Shaping an antibody against Immunity protein 74

The target was Immunity protein 74 from Bacteroidota, or possibly one domain of it, and the binder was an antibody Fv.

Target sequence: MKITGTRSYILVEFDYRTIKIAGELTTTPAFYAYINSIKNWEPPYENMEVTNKEIEEIIKKVTEYNNPAFPIYFE

Starting design: VH: EVQLQQSGAELVKPGASVKISCKASGYTYSAYEMNWVKQSRGKSLEWIGYISPDGDEINYNQRFKGKATLTVDKSSSTAYIQLNSLTSEDSAVYYCARTGFLLQLSMAYWGQGTSVTVSS VL: DIVMTQTTSSLSASLGDRVTISCRASQDISKLLNWYQQKPDGTVKLLLYYASYLNSGVPSRFSGSGSGTDYSLTISNLEPEDIATYYCQQDYSDPLTFGGGTKLEIK

Modelled complex:
């Protein structure tokens, strides 16, 4: 699994698909990812919705990936 | 391995424009900010601004608004800086620098620099 | 803008020495401070981020410390390849700003 990001979003590779998750980088520092921004997969799979089960799995895997110095929290 | 390859040195006249390229390689898909940094001879580093990989987010140091324009070509993984209305004060080495690992704003990968000389 | 001050512009030391380079921010930057090495040929490398975390591949003889406004970079056991200029840089707020640099020479 690969996670990349900017100050305003992260891209999470989840199997063969990628999800863009909006959020906010703070000076604590931390990234606060918005769960309600998790809607559809990135192209070419944009016609597929991310299911509630998939959201739970994404949160779990991103949390396991976390760097304690630069944590990602979901809100 | 991540590499940032910049275009070659430029010798230009006052009033001209120049466009410097920064080609990124060594990764297939990523969402990392690209920064541009200026260094005049014998002086410190100045941050010019950053651009997101899709080109939708750009932020300039106020000192460079109107002087610099940041763009990207997503299909070639190439970032650009255009410098307008060049004067001798624009003579410097210009670096592209990508942010590092996830959520770090530190500039972990640097291009080799492009020297711009504005001759009067 | 946050002003980053490196009061020592040049520093001479001997091989094997331990040196400390200081950096002061004009306000609290919450350890959002990075250190860069620029070699004489212009090559720039990230040494440390978040005040004290080593970037991948950086030798452990480099270390960083500080909080609030006062930060430092320490280089132990100086080697010939450490001839460079060292810059601090804050990433607490835009515009990102660098210190004036400290040139390290080995006598």

The site centered on the strand running from I3 to T6 and the loop residue R7. It extended to Y9 and K20 on one side, and on the other to a largely hydrophobic surface including L25, P29, F31, Y65, F70 and I72.

Antibody residues carry H: for the heavy chain or L: for the light chain, numbered sequentially along each, while target residues have no prefix. All structures and binding outcomes here were computed predictions, not measurements. Each step tried one or two swaps on the best design so far.

The first step combined H:F101Y and H:L105F in CDR-H3. H:F101 had rested on Y65, and H:L105 against R7 and L25. Grafting the pair onto the starting design loosened its predicted grip. The variant had no reliable pose, so neither the added hydroxyl nor the bulkier ring could be singled out.

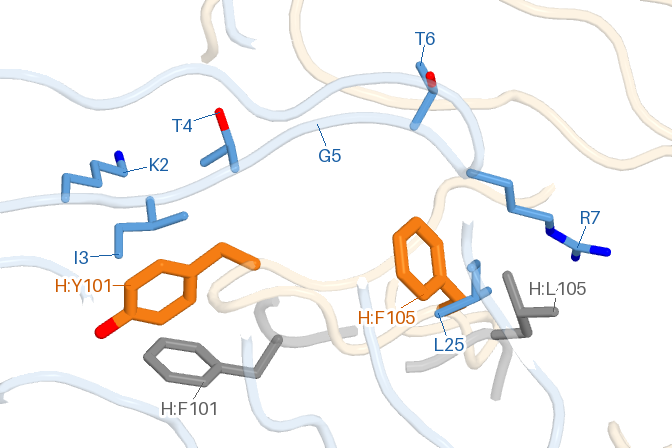
H:F101Y and H:L105F near I3, R7 and L25, with old side chains gray, new ones orange and target residues blue. Dashes in these pictures mark polar contacts in a single prediction; the description keeps to bonds found in a majority of the models.

Step two was H:E33H. The glutamate had lain against T6 and R7, forming a salt bridge with R7 and a hydrogen bond to its backbone. With H:E33H applied, predicted binding was greatly reduced. No trustworthy pose emerged, but histidine lacks a negative charge and probably could not hold the arginine as glutamate had.

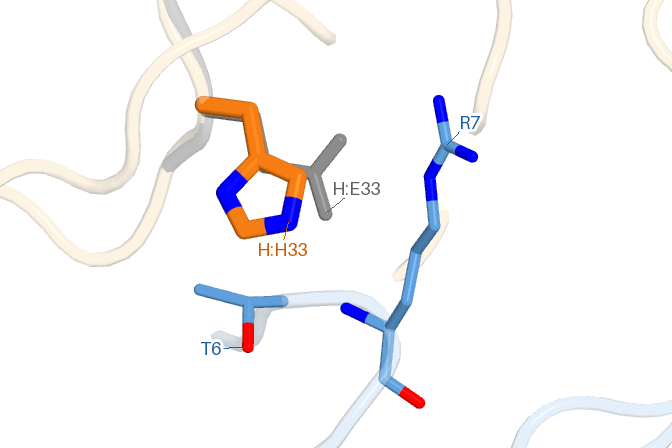
H:E33H beside T6 and R7, with the variant overlaid on the earlier pose.

Next came H:A31T. The alanine had nestled among T4, G5, Y9 and L11, with its backbone hydrogen-bonded to T4 and G5. For this variant, the computed affinity declined. Threonine kept the G5 bond and still touched T4 and L11, but lost the T4 bond and the packing on G5 and Y9. Its branched side chain was probably too large for such a close approach.

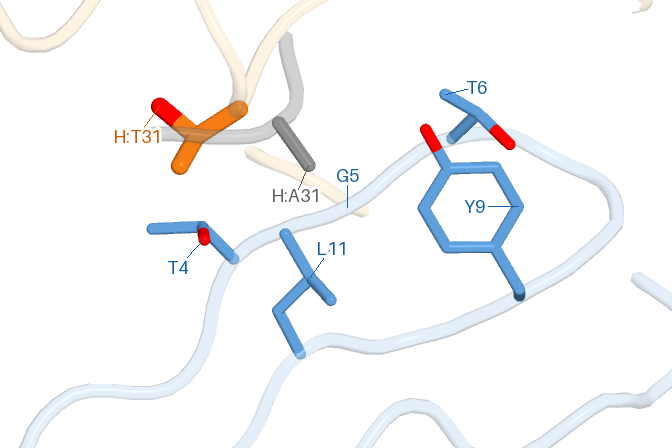
H:A31T among T4, G5, Y9 and L11.

Step four paired H:G100S with L:S30R. The glycine had no stable target contact, and the serine only grazed T27. Following these swaps, the antibody was predicted to bind more strongly, and both were carried forward. H:S100 made no steady contact either, while L:R30 hydrogen-bonded to the backbone of T27 and T28. Elsewhere, H:Y29 gained packing on T18 and E42. Arginine's long reach offered a plausible explanation, though the serine might also have helped by shaping CDR-H3.

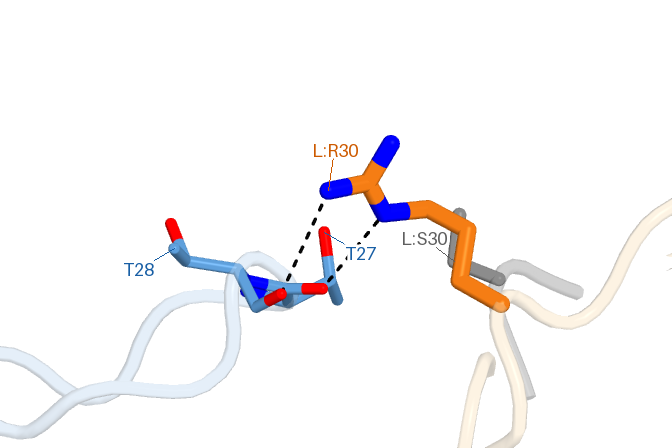
L:S30R next to T27 and T28.

Step five brought H:Y32R and H:D54I. The tyrosine had been brushing G5 and T6, and the aspartate Y9 and K20. Once both were introduced, the modeled interaction weakened sharply. The pose was too uncertain to read. Adding a positive charge and removing a negative one may have been unwelcome near the target's lysines and arginine, but the effects could not be separated.

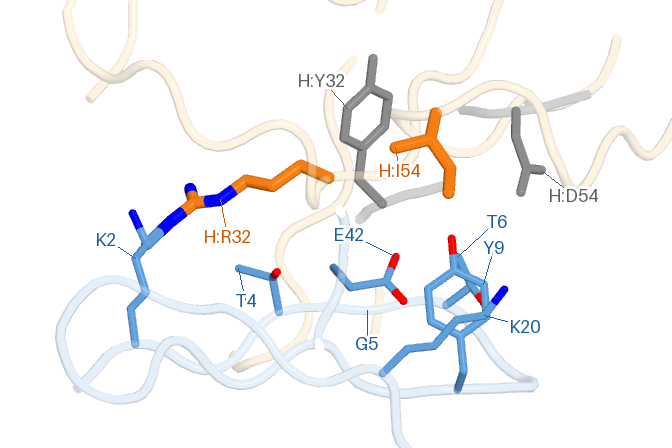
H:Y32R and H:D54I near G5, T6, Y9 and K20.

Step six tried H:F101Y alone. In the best design so far, the phenylalanine now sat among I3, T4, G5, I10, F31, F70 and I72. Grafting in the tyrosine loosened the predicted grip. The new ring only skimmed I3 and T4. A hydroxyl is costly to bury without a hydrogen-bonding partner, which likely kept it out of this greasy pocket.

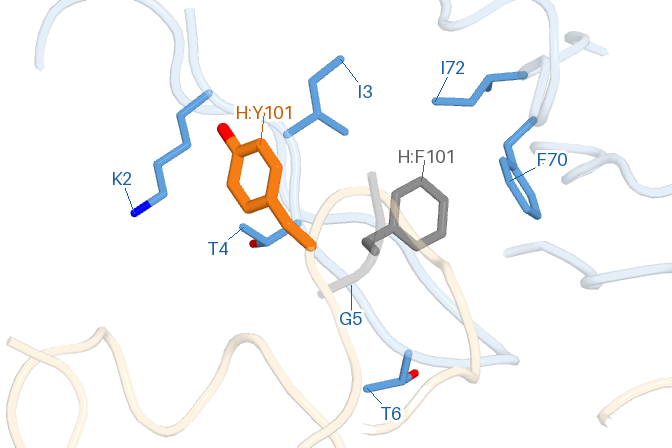
H:F101Y near I3, T4, F70 and I72.

Step seven was L:D94S, at an aspartate that had formed a salt bridge with R7. With this swap applied, binding was predicted to be much reduced. Serine made no lasting contact with the target. Together with step two, this suggested that R7 needed an acidic partner from each chain.

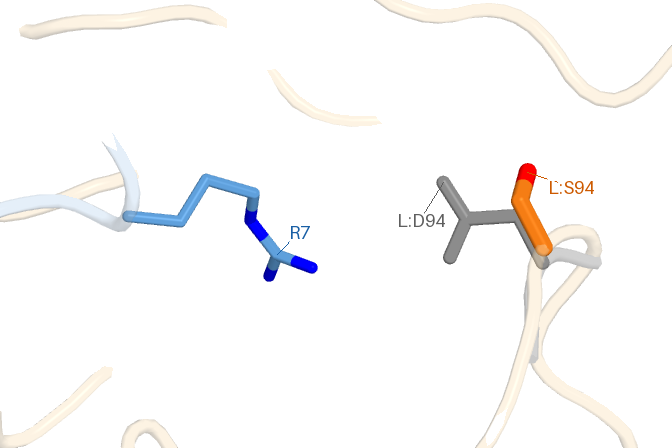
L:D94S beside R7.

Then came L:Y50F, whose original ring lay on P29 and A69. For this variant, the predicted affinity held about steady, and tyrosine stayed. Phenylalanine made the same contacts, so the ring apparently mattered more than its hydroxyl.

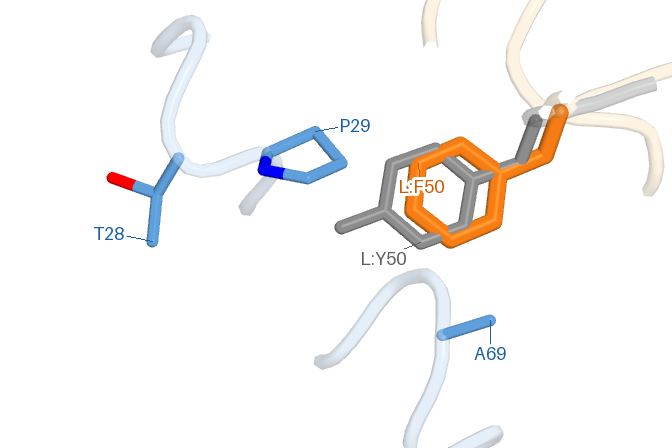
L:Y50F near P29 and A69.

Step nine was H:P53D in CDR-H2, where proline had only lightly touched Y9. Following the swap, the antibody bound more strongly in the model, and the aspartate was kept. It hydrogen-bonded to Y9. Its neighbor H:D54 also gained a hydrogen bond to Y9 and a salt bridge with K20, although H:E57 lost a bond to T6. Replacing the rigid proline may have both supplied a hydrogen-bond acceptor and let the loop settle against this polar patch.

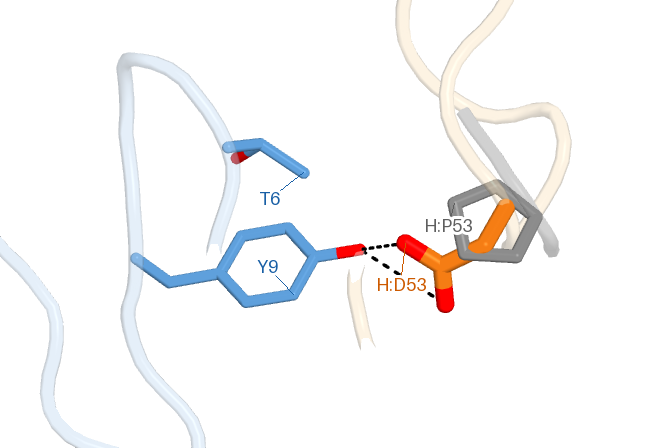
H:P53D near T6 and Y9.

Step ten tried H:S52T next door, where serine had made glancing contact with T6 and Y9. Once it was introduced, the predicted interaction persisted essentially unaltered. Threonine packed on T6, so there seemed to be room for a methyl group but little reward for it. Serine remained.

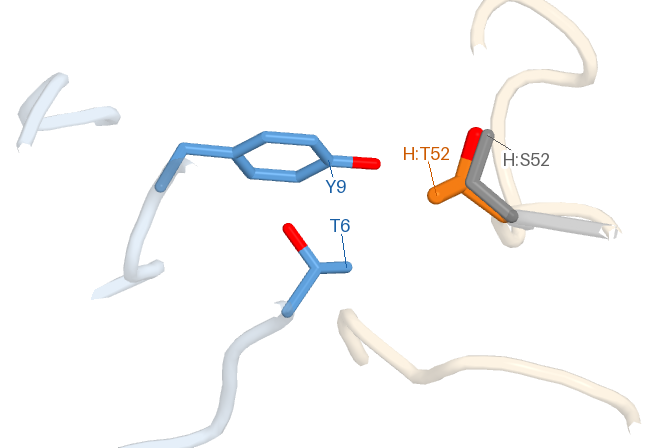
H:S52T beside T6 and Y9.

Step eleven was H:L105I. The leucine had fitted against T6, R7 and L25. Grafting this swap onto the best design so far greatly loosened its computed grip. Isoleucine held no steady contact, and H:F101 came away from I3, G5 and I10. The two residues are the same size, but isoleucine branches closer to the backbone, which probably spoiled the fit and disturbed the loop.

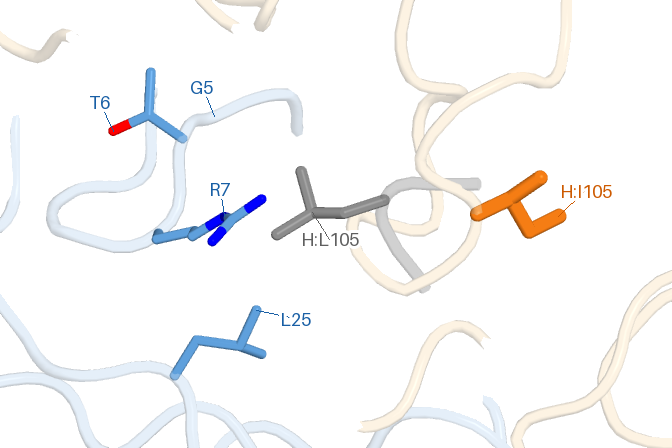
H:L105I near T6, R7 and L25.

Step twelve made the swap L:D91G, at an aspartate with no steady hold on the target. With it applied, predicted binding was enhanced, and the glycine was carried forward. It made no steady contact itself, but H:Q104 gained a hydrogen bond to the backbone of A69. The benefit was presumably indirect, perhaps from giving CDR-H3 room or removing a poorly placed charge.

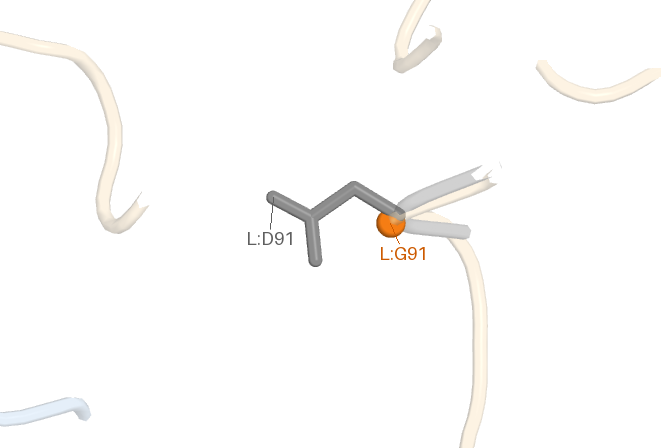
L:D91G, with no target residue close enough to be drawn.

Step thirteen joined H:L102Y with L:Y92S. The leucine had leaned on I3 and Y65, and the tyrosine on T27. For the double variant, the modeled affinity declined. H:Y102 instead lay against N67 and bonded to it through its own backbone. L:S92 lost hold of the target, and L:R30 lost its bond to T28. Both positions gave up their earlier packing, so either could have been responsible.

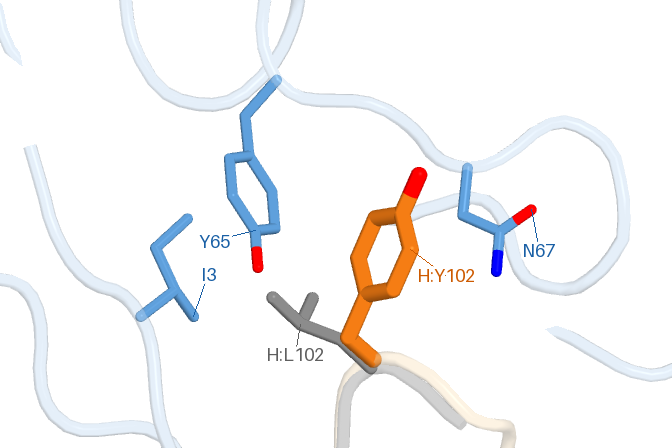
H:L102Y near I3, Y65 and N67.

Step fourteen was H:L105S, again replacing the leucine that met T6, R7 and L25. Following this swap, the antibody was expected to bind far more weakly. Serine hydrogen-bonded to R7, but the leucine's packing vanished and the loop shifted, with H:L102 taking over F70 and I72 from H:F101. As with isoleucine, the likely problem was the loss of leucine's particular shape, and a hydrogen bond did not compensate.

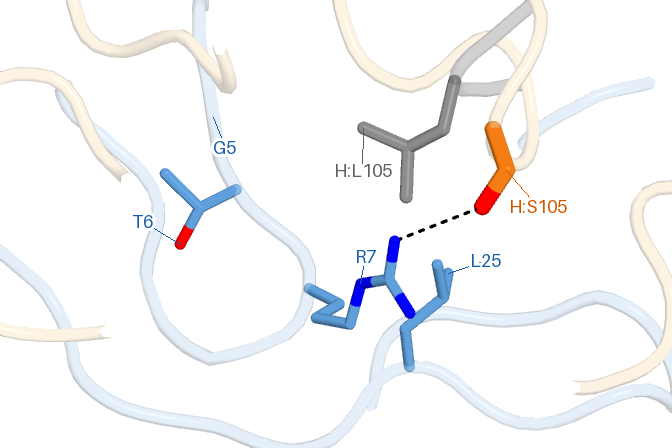
H:L105S near T6, R7 and L25.

Step fifteen tried L:L32E, where leucine had covered T27 and P29. Once it was introduced, the predicted interaction weakened. Glutamate merely brushed T27, and L:Y50 slipped off A69. A charged group was probably a poor match for this uncharged stretch of loop.

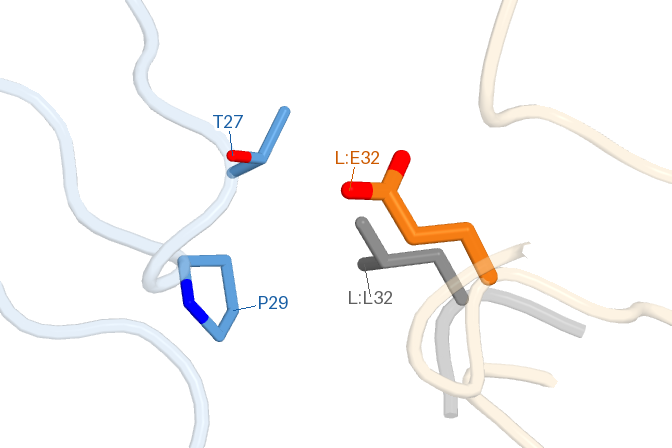
L:L32E beside T27 and P29.

Step sixteen combined H:Y29T with the framework swap L:Y49D. H:Y29 had been in faint contact with T4, L11, T18 and P43, and L:Y49 with N67. Grafting both onto the best design so far loosened its predicted grip severely. The threonine grazed L11 and E13, the aspartate had no steady contact, and H:F101 lost G5, I10 and F31. The tyrosines' weak contacts hardly explained so large a drop, and one or both may have been supporting the antibody's own loops.

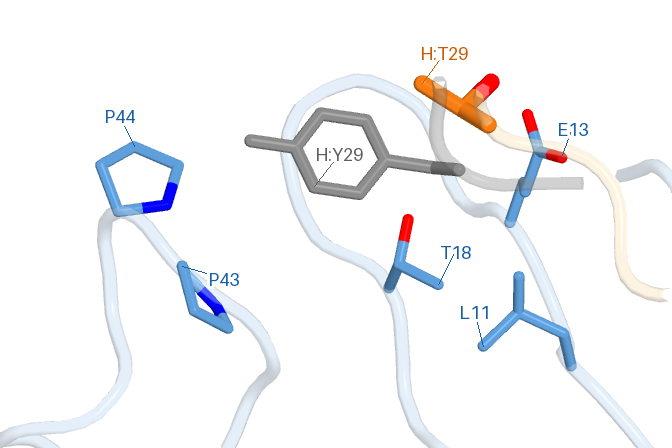
H:Y29T near L11, E13, T18 and P43.

Step seventeen paired L:L32V, at the leucine on T27 and P29, with L:Y53R, at a tyrosine resting on A69. With both applied, predicted binding was roughly maintained, and neither was adopted. Valine kept only T27, while arginine packed on A69 and hydrogen-bonded to its backbone. L:Y50 gained bonds to the backbone of T27 and T28, but CDR-H3 lost its A69 bond and contacts with Y65 and I72. Gains and losses may have canceled out.

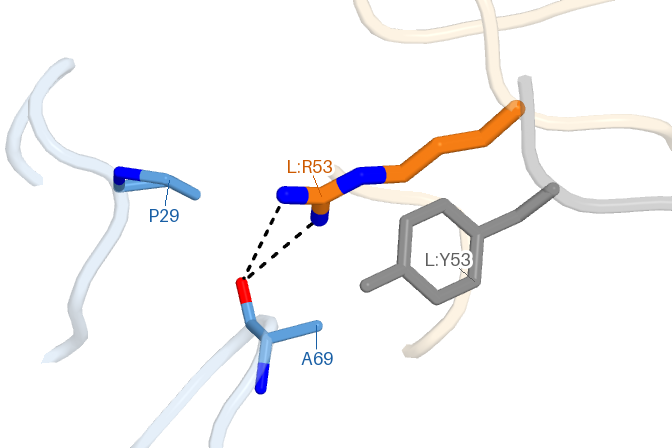
L:Y53R near P29 and A69.

Step eighteen was H:Y27F, at a tyrosine that only just reached K2. For this variant, the computed affinity held about steady, so tyrosine stayed. Phenylalanine had no stable contact, though H:T28 gained a hydrogen bond to K2 and H:Y29 packed on L11. The hydroxyl seemed to matter little at this edge of the site.

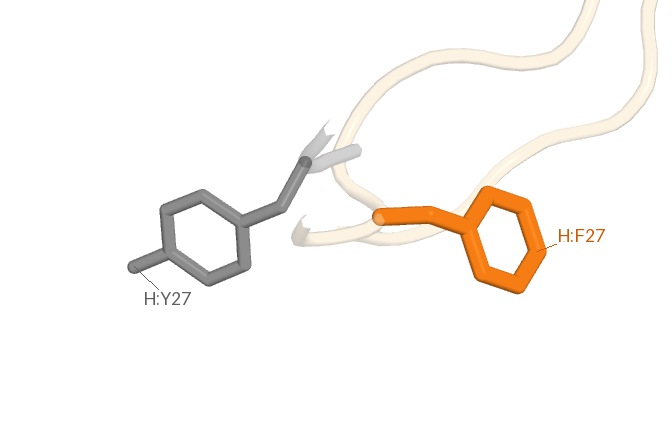
H:Y27F, with the earlier binder overlaid on the new pose and no target residue close enough to be drawn.

The best design overall came from step twelve and carried H:P53D, H:G100S, L:S30R and L:D91G. It was predicted to bind far better than the starting design, with a confidently modeled interface.

Final design: VH: EVQLQQSGAELVKPGASVKISCKASGYTYSAYEMNWVKQSRGKSLEWIGYISDDGDEINYNQRFKGKATLTVDKSSSTAYIQLNSLTSEDSAVYYCARTSFLLQLSMAYWGQGTSVTVSS VL: DIVMTQTTSSLSASLGDRVTISCRASQDIRKLLNWYQQKPDGTVKLLLYYASYLNSGVPSRFSGSGSGTDYSLTISNLEPEDIATYYCQQGYSDPLTFGGGTKLEIK

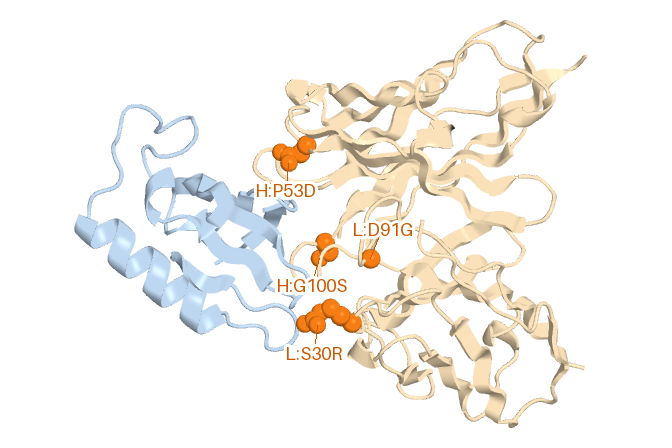
The final complex, with the target pale blue, the binder pale orange and side chains that differ from the start as orange spheres.

For this target, the predictions favored acidic residues at H:33 and L:94 to hold R7, and a small alanine at H:31 to bring the backbone close to T4 and G5. They favored phenylalanine at H:101 for the hydrophobic pocket and leucine at H:105 against T6, R7 and L25. Around that core, they preferred aspartates at H:53 and H:54 facing Y9 and K20, a nonpolar residue at L:32, an aromatic ring at L:50 and glycine at L:91. Arginine at L:30 also looked useful for reaching the backbone of T27 and T28, though it was only tried alongside H:G100S.

They argued against removing either charge around R7, enlarging H:31, adding a hydroxyl at H:101, reshaping H:105 or putting an acid at L:32. Even swaps as mild as leucine to isoleucine were predicted to be costly in the core, while similarly modest ones at H:27, H:52 and L:50 made little difference.